# Fitting a helical minibinder to PhoU

How does a small protein cover an oily surface that has charges along its edges? Nonpolar side chains must fit closely enough to displace water, while polar groups need either a partner or access to solvent. That is the problem posed by a largely helical site on PhoU, the phosphate-specific transport system accessory protein from an Actinomycetes bacterium. All structures and binding outcomes here come from computation rather than measurement.

Target sequence: MRSVFQDELDNVSQSLVDLTAMVATSMQNATTSILTSDLKLAEEVIASDEKIDEIQHDSDSRVIDIIARQQPVASDLRALVTALRIGSDLERMGDLAHHVAKIARLRHPNAAIPAELVEIVHAMGDAAVRITQKTGVVIATRDTEMALEVERDDDEMDALHRKLISALIEPTWKYGIETAIDLTLLGRYYERYADHAVSVSRRVYFLVTGKFAS

Starting binder: HSEREQLLKILKQIVKLAIKKFGSSSWNKFRKDLRRKFRKGDHPRSDDDLFDLFEDIREFVRWIEK

This is the structural model for those sequences.
């Protein structure tokens, strides 16, 4: 009888969905904090990273406990190992949102983002939140079509990142060294964030189909 | 062109701005400190190494401006 095991597996999946929602909220708030120079919001995001880490560690401990007690067979073991890897990707995404908020805190009370680049950064934040929300749906439903959509959504982030980099390499850059470095790092954080969301979706796609998404 | 080539252009521009703003003496001291932290002959080999260098330069700028 595997009904207790199925309940535990469902609880792990729900924990990852909940963690995805927390990570999306962190990135939304981090983006808002840097666009509006909101120190209090930035500090709230930075403080929330400890809770995300705790939840991810608790999820990992639960998965390991299930493996030790239930001795799952091949496909069930594969699902549990996948959950560990998804949890790791989600924790890294939370850390990247934390780093966005750290730039906001570092630059406060000055704006971190030059006015002419606000639209690009706003779009990067919107793309990051959308991709995270889809990632949560992919985890919850194992929808392989939506998993492939996440990869297409990453193309939008890549395009936005290239736009940001193009502005930074202009020989007429006029915003100084601090802003140049901060925007270079900011672009990296959003790009890596989306890469981890793609990694989650690829793991679910492989779990369901036995094939790597191309 | 490759993202690495674009990042190296940004780095070159940042170094020029750092020398202009802080003087070559302060910049060269920072470069020596970086070399002391890394084994002789070490240089960025990956995009992650390059972003670590951007972070190190950001900390130097923060430190020197206090």
């Amino acid at each position: 009888m595997r009904s207790v095991f199925q309940d535990e597996l469902d609880n792990v999946s729900q924990s990852l969905v909940d963690l995805t929602a927390m990570v999306a909220t962190s990135m939304q708030n981090a983006t808002t904090s840097i666009l509006t120079s909101d120190l209090k919001l930035a500090e709230e995001v930075i403080a929330s990273d400890e809770k995300i880490d705790e939840i991810q560690h608790d999820s990992d401990s639960r998965v390991i406990d299930i493996i030790a007690r239930q001795q799952p067979v091949a496909s069930d073991l594969r699902a549990l190992v996948t959950a560990l890897r998804i949890g790791s990707d989600l924790e890294r995404m939370g850390d990247l949102a934390h780093h966005v908020a750290k730039i906001a805190r570092l630059r406060h009370p000055n704006a971190a983002i030059p006015a002419e680049l606000v639209e690009i950064v706003h779009a990067m934040g919107d793309a990051a939140v959308r991709i995270t929300q889809k990632t949560g749906v992919v985890i919850a439903t194992r929808d392989t079509e939506m998993a492939l959509e996440v990869e297409r959504d990453d193309d939008e982030m890549d395009a936005l990142h290239r736009k940001l980099i193009s502005a930074l390499i202009e020989p007429t850059w006029k915003y100084g060294i601090e802003t140049a470095i901060d925007l270079t790092l900011l672009g990296r954080y959003y790009e890596r964030y989306a890469d981890h969301a793609v990694s989650v979706s690829r793991r679910v796609y492989f779990l369901v189909t036995g094939k790597f998404a191309s | 062109h490759s993202e690495r080539e674009q990042l190296l252009k940004i780095l070159k521009q940042i170094v020029k701005l750092a020398i202009k703003k802080f003087g070559s003496s302060s910049w060269n001291k920072f470069r020596k400190d970086l070399r002391r932290k890394f084994r002789k002959g070490d240089h960025p080999r990956s995009d992650d190494d390059l972003f670590d260098l951007f972070e190190d330069i950001r900390e130097f700028v923060r430190w020197i401006e206090k």

The binder has 66 residues and meets the site with helices 1 and 3. Every residue numbered above 100 belongs to the target. Each design is made from, and compared with, the best one so far, called the working design.

## Around the target's I177 and E178

What happens when I14→F puts an aromatic ring in helix 1? The result is a predicted loss. The binder's I14 rests against the target's I177 and I181, whereas the mutant has no reliably modelled position on the target. A rigid ring may be too bulky for this spot, and I14 stays.

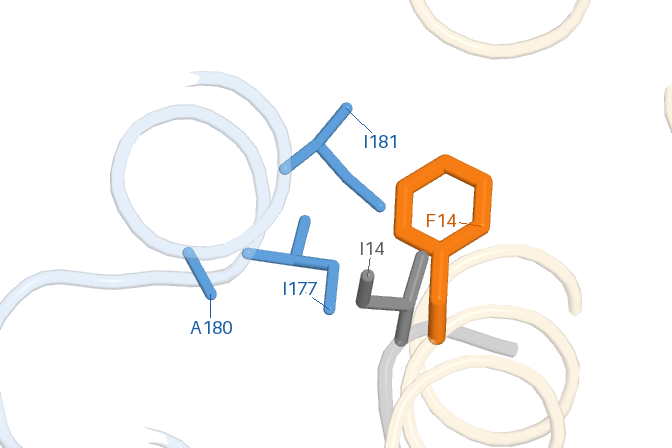
I14→F is shown beside target residues I177, A180 and I181, with the old side chain gray, the new one orange and the target's residues blue. Only one of the repeated predictions is pictured each time, with dashes for its possible hydrogen bonds; the discussion ignores those that don't recur across predictions.

How does I14→L fare together with V61→Y in helix 3? This time the predicted loss is large. I14 and V61 both touch the target's I177, with V61 also reaching E178, and no dependable complex emerges once they are replaced. Leucine's different branching or tyrosine's bulk could spoil the fit, but the design cannot separate them. Neither is kept.

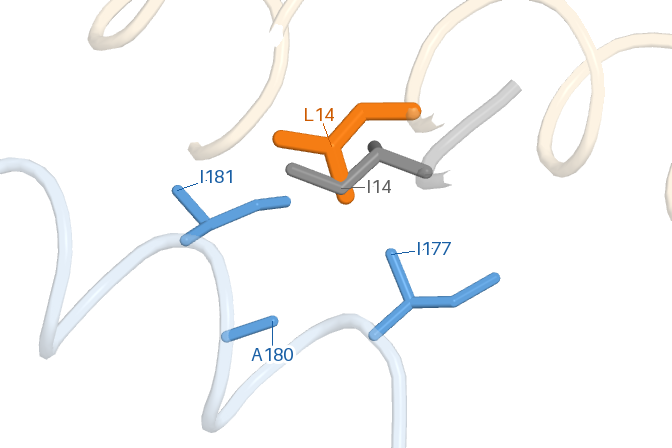
I14→L appears with the target's I177, A180 and I181.

What if helix 3 trades charges for rings, through E55→F and R58→W? A large predicted loss follows, and both are dropped. In the working design, E55 lies against the target's L185, while R58 runs along L106, E178 and I181 and forms a salt bridge with D182. Tryptophan cannot make that bridge, and the rings may crowd the surface, though the mutant's placement is too uncertain to tell.

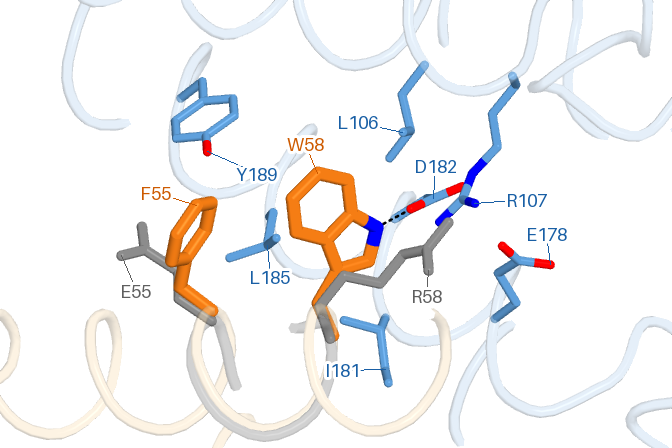
R58→W and E55→F are drawn with target residues including L106, I181, D182 and L185.

What does reversing a charge with E65→R do? It brings a predicted loss, so E65 remains. This glutamate, at the end of helix 3, sits near the target's E178, and arginine might be expected to turn repulsion into attraction. But the mutant has no trustworthy pose, and the contacts leave the result unexplained.

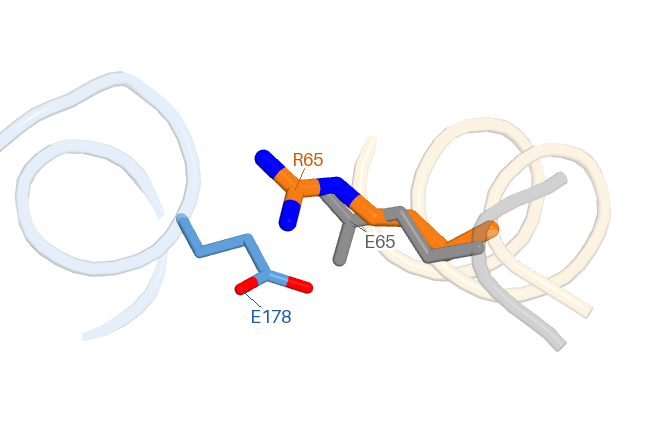
E65→R is shown near the target's E178.

## Along helix 1

How do E3→W and Q13→D affect the design? Together they cause a large predicted loss and are discarded. The binder's E3 sits near the like-charged E191, and Q13 only grazes the target's L168, I169, E170 and W173. With no convincing complex to inspect, tryptophan's bulk and aspartate's negative charge near E170 are both possible causes.

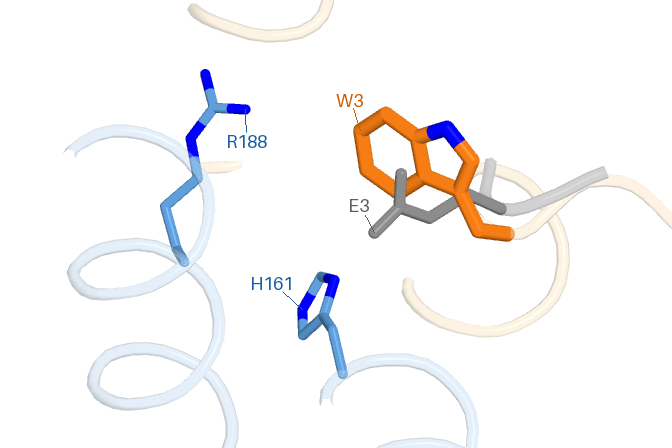
E3→W is laid onto the earlier design's pose, beside the target's H161 and R188.

What comes of adding an acid with A18→E? Predicted binding suffers a loss, and alanine stays. A18 just brushes the target's I177. Glutamate may be costly to hold beside that nonpolar side chain, although the mutant cannot be placed firmly enough to check.

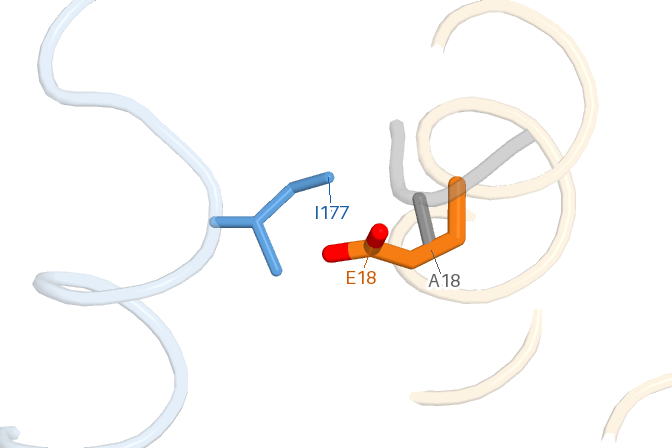
A18→E appears next to the target's I177.

And if E3→K reverses the charge near the start of the helix? The answer is a predicted gain, and K3 enters the working design. Where glutamate faced a like charge, lysine forms a salt bridge with the target's E191 and lies against H161 and I165. The binder's Q13 also settles onto I169. The new attraction and packing probably outweigh lysine's closeness to the positive R162.

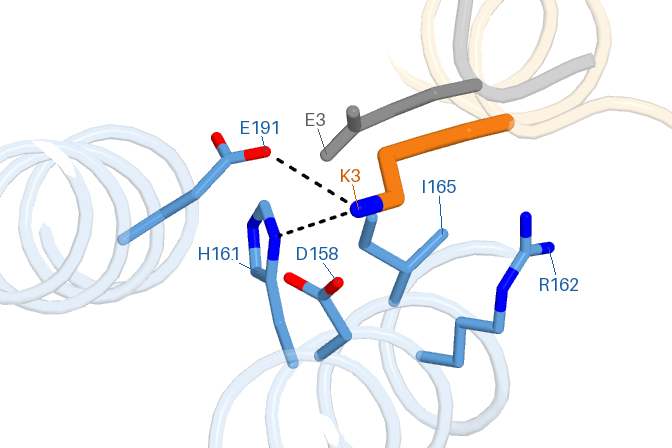
E3→K is drawn among the target's D158, H161, R162, I165 and E191.

## The nonpolar stretch from I165 to L185

What is the effect of F54→L in the middle of helix 3? It produces a predicted loss. The F54 ring sits against the target's T184, while the smaller leucine hardly reaches T184 or I181. Elsewhere, the binder's I10 picks up T184, and K3 shifts its packing from H161 to E191. Leucine seems to leave this spot underfilled, so F54 is retained.

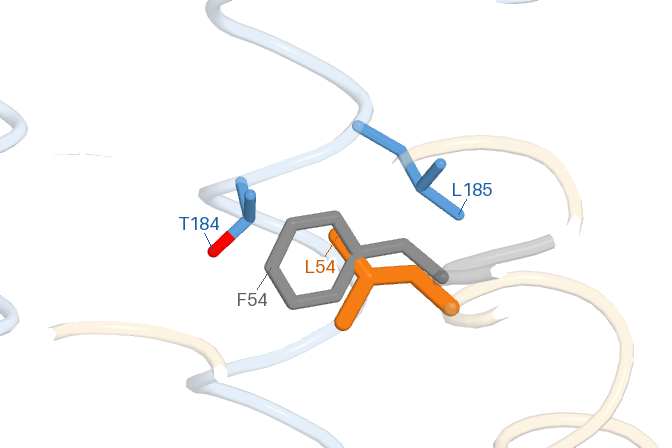
F54→L is shown with the target's T184 and L185.

How does helix 1 respond to Q6→M? This mutation yields a predicted gain and is carried forward. Q6 already touches the target's I165 and I169, and methionine keeps both while extending to R162. A flexible, nonpolar side chain plausibly suits these isoleucines better than an amide, which gives up favorable interactions with water when buried.

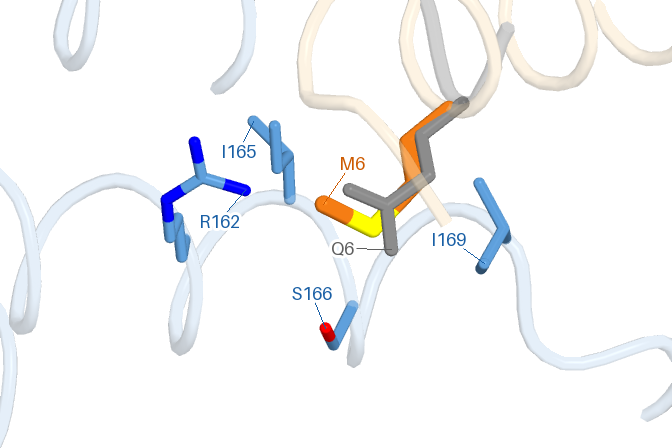
Q6→M appears with the target's R162, I165, S166 and I169.

What about K9→R paired with K21→E, both in helix 1? Predicted binding is essentially unchanged, and the working design stands. R9 leans on the target's I169 as lysine does. E21 gives up the salt bridge to E178, but touches I177 and hydrogen-bonds to its backbone. The binder's I10, F54 and R58 also add some packing, so the new contacts may simply offset the lost bridge.

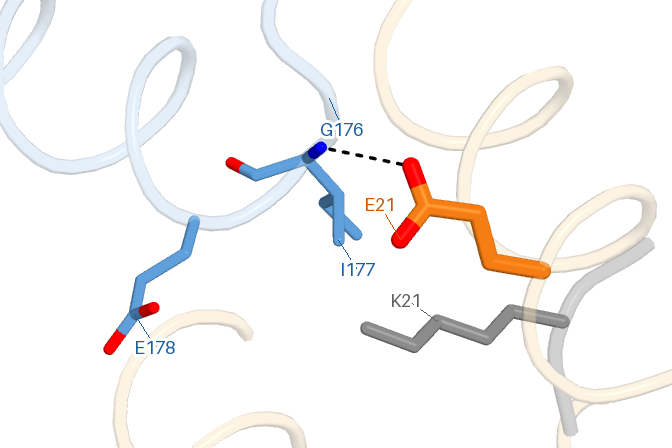
K21→E is drawn beside the target's G176, I177 and E178.

How much do the chemically modest mutations L17→I and F54→Y matter? They give a large predicted loss and are left behind. Position 17 still meets the target's I177, and Y54 keeps T184 while adding L185. The binder's K3 loses its bridge to E191, while R58 gains one to E178. These contacts do not explain so large a change, though burying a hydroxyl or putting a β-branched residue in the helix could carry a cost.

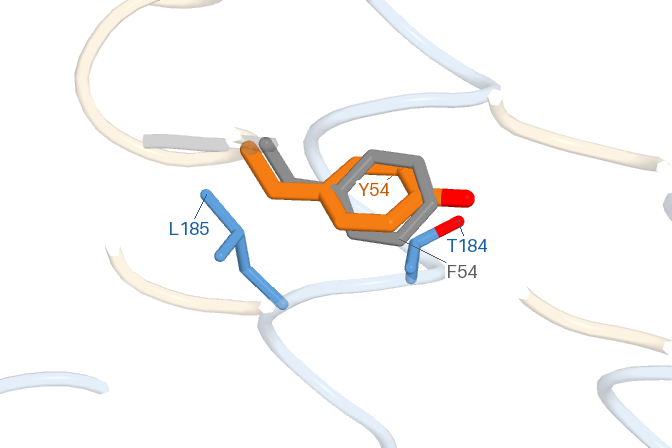
F54→Y is shown against the target's T184 and L185.

## Helix 3 and the target's D182

What follows from combining F54→R with R58→Q? The design shows a large predicted loss and is set aside. It removes both the ring that covers the target's T184 and the charge that pairs with D182, and no reliable bound arrangement remains. From this design alone, either mutation could be responsible.

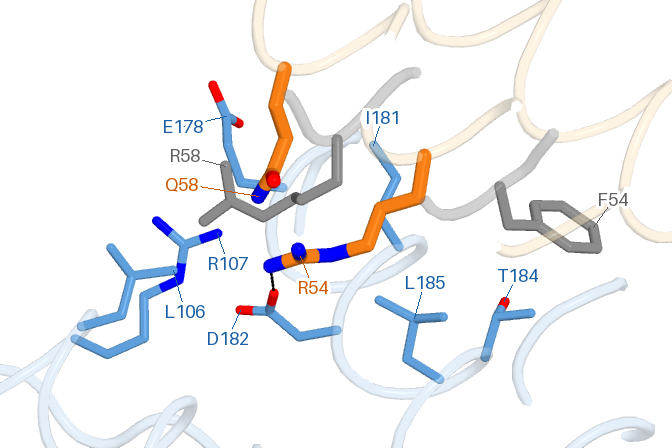
R58→Q and F54→R appear with target residues including I181, D182, T184 and L185.

Where do A18→L and R58→E lead? They lead to a predicted loss, and neither is adopted. L18 now packs against the target's I177, and I10 reaches T184. However, E58 keeps only I181, giving up E178 and the bridge to D182, and V61 also loses E178. An acid near the target's acids is a plausible cause, but leucine's part is not isolated.

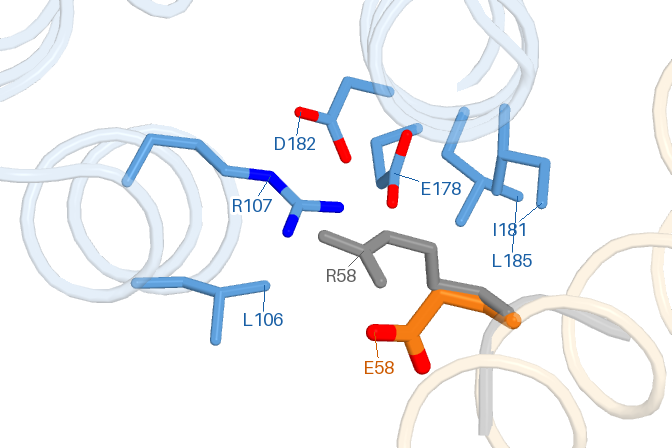
R58→E is drawn with target residues including R107, E178, I181 and D182.

What does R58→Q do by itself? The prediction stays about level, so the working design keeps R58. Glutamine replaces the salt bridge with a hydrogen bond to the target's D182, avoids the like charge of R107, and contacts L106, I181 and L185. The binder's I10 and F54 gain packing too. A neutral polar partner for D182 thus appears sufficient, which points to F54→R as the source of the large loss when the two were combined.

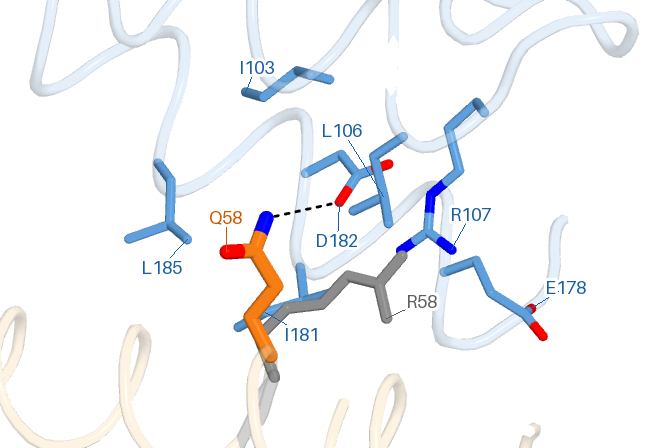
R58→Q is shown among target residues including L106, R107, I181, D182 and L185.

## From the E170 loop across to R188

What happens with Q13→R in helix 1 and E55→A in helix 3? The pair earns a predicted gain, and both join the working design. Beforehand, Q13 touches the target's I169 and hydrogen-bonds to the backbone of E170. Arginine preserves these contacts, adds a hydrogen bond to the backbone of L168 and lies against W173. Meanwhile, A55 largely gives up glutamate's contact with L185. Arginine's reach and hydrogen-bond donors seem well suited to this loop, but alanine favors helices and removes a charge, so neither mutation can take sole credit.

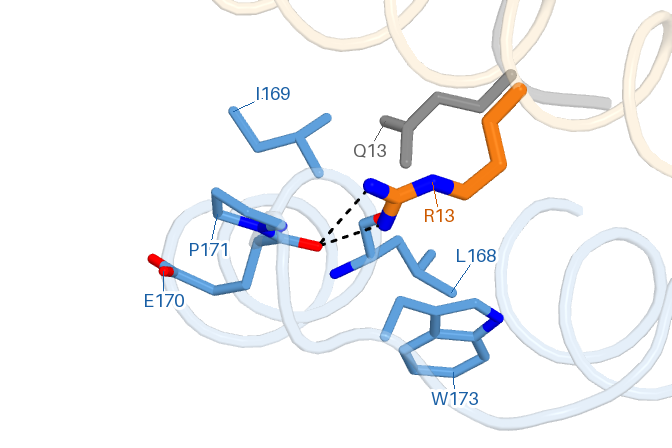
Q13→R appears with the target's L168, I169, E170, P171 and W173.

Does D47→L, early in helix 3, alter the picture? There is no appreciable predicted change, and the mutation is not taken up. D47 only skims the target's R188, and leucine makes no lasting contact, which suggests that this position contributes little directly.

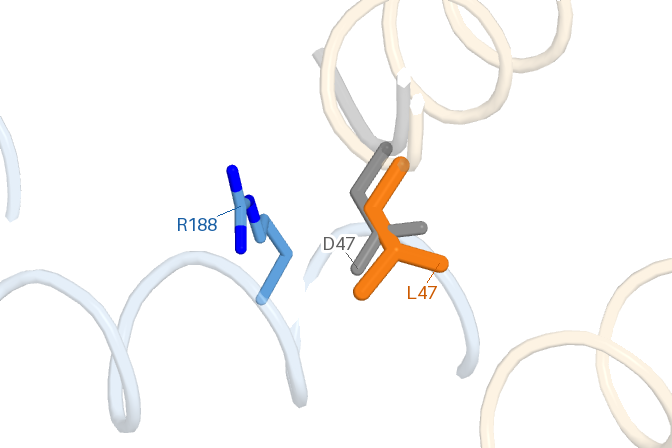
D47→L is drawn near the target's R188.

And if D47→L comes with I10→V in helix 1? Now there is a predicted gain, and both are kept. I10 contacts the target's I165, L168 and I169, whereas the shorter valine contacts I169 and T184. L47 still has no steady partner. Across the interface, F54 gains I181, R58 trades E178 for L185, and E65 meets E178, while I57 leaves I181 and K3 loses its bridge to E191. Since D47→L alone changes little, valine probably drives the gain, perhaps by letting the helices seat differently, though it is never tested without L47.

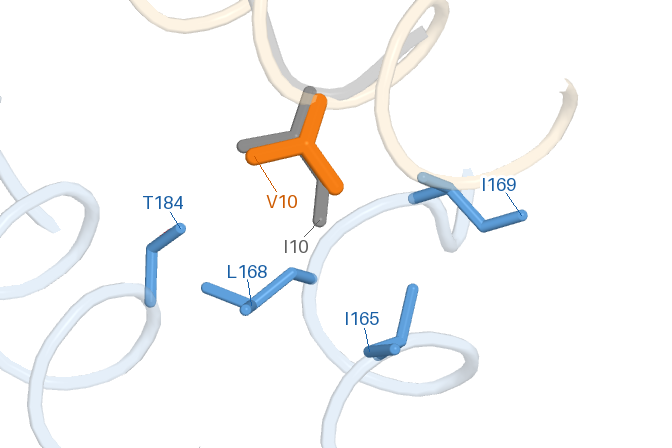
I10→V is shown with the target's I165, L168, I169 and T184.

## The interface as a whole

The best design carries E3→K, Q6→M, I10→V, Q13→R, D47→L and E55→A. It shows a large predicted gain over the start, and its interface is modelled with confidence.

Final binder: HSKREMLLKVLKRIVKLAIKKFGSSSWNKFRKDLRRKFRKGDHPRSLDDLFDLFADIREFVRWIEK

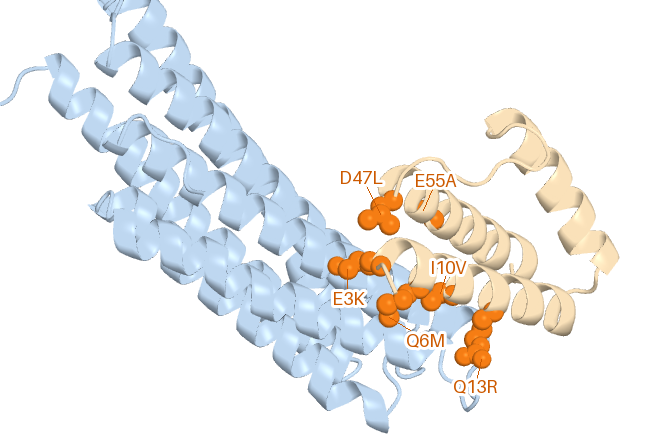
The whole final complex is shown with the target pale blue, the binder pale orange and the side chains that differ from the start as orange spheres.

What, then, does PhoU want from a binder? The predictions favor a nonpolar center with carefully sized side chains. The binder's M6 and V10 cover the region around the target's I165 and I169, I14, L17 and V61 gather around I177, and the rings of F51 and F54 meet T184.

Around that center, they favor matched polar partners. Lysine at position 3 pairs with a target acid, D158 in the final complex, and arginine at 13 reaches the backbone of L168 and E170. Arginine or glutamine at 58 engages D182. The binder's K21 and D48 form bridges to E178 and R188, although the first appears replaceable and the second is untested.

The predictions argue against phenylalanine at 14, glutamate at 18, arginine at 65, and leucine or arginine at 54. Tyrosine at 54, glutamate at 58 and new rings at 3, 55, 58 or 61 also deserve caution, though their predicted losses all come in combination with other mutations.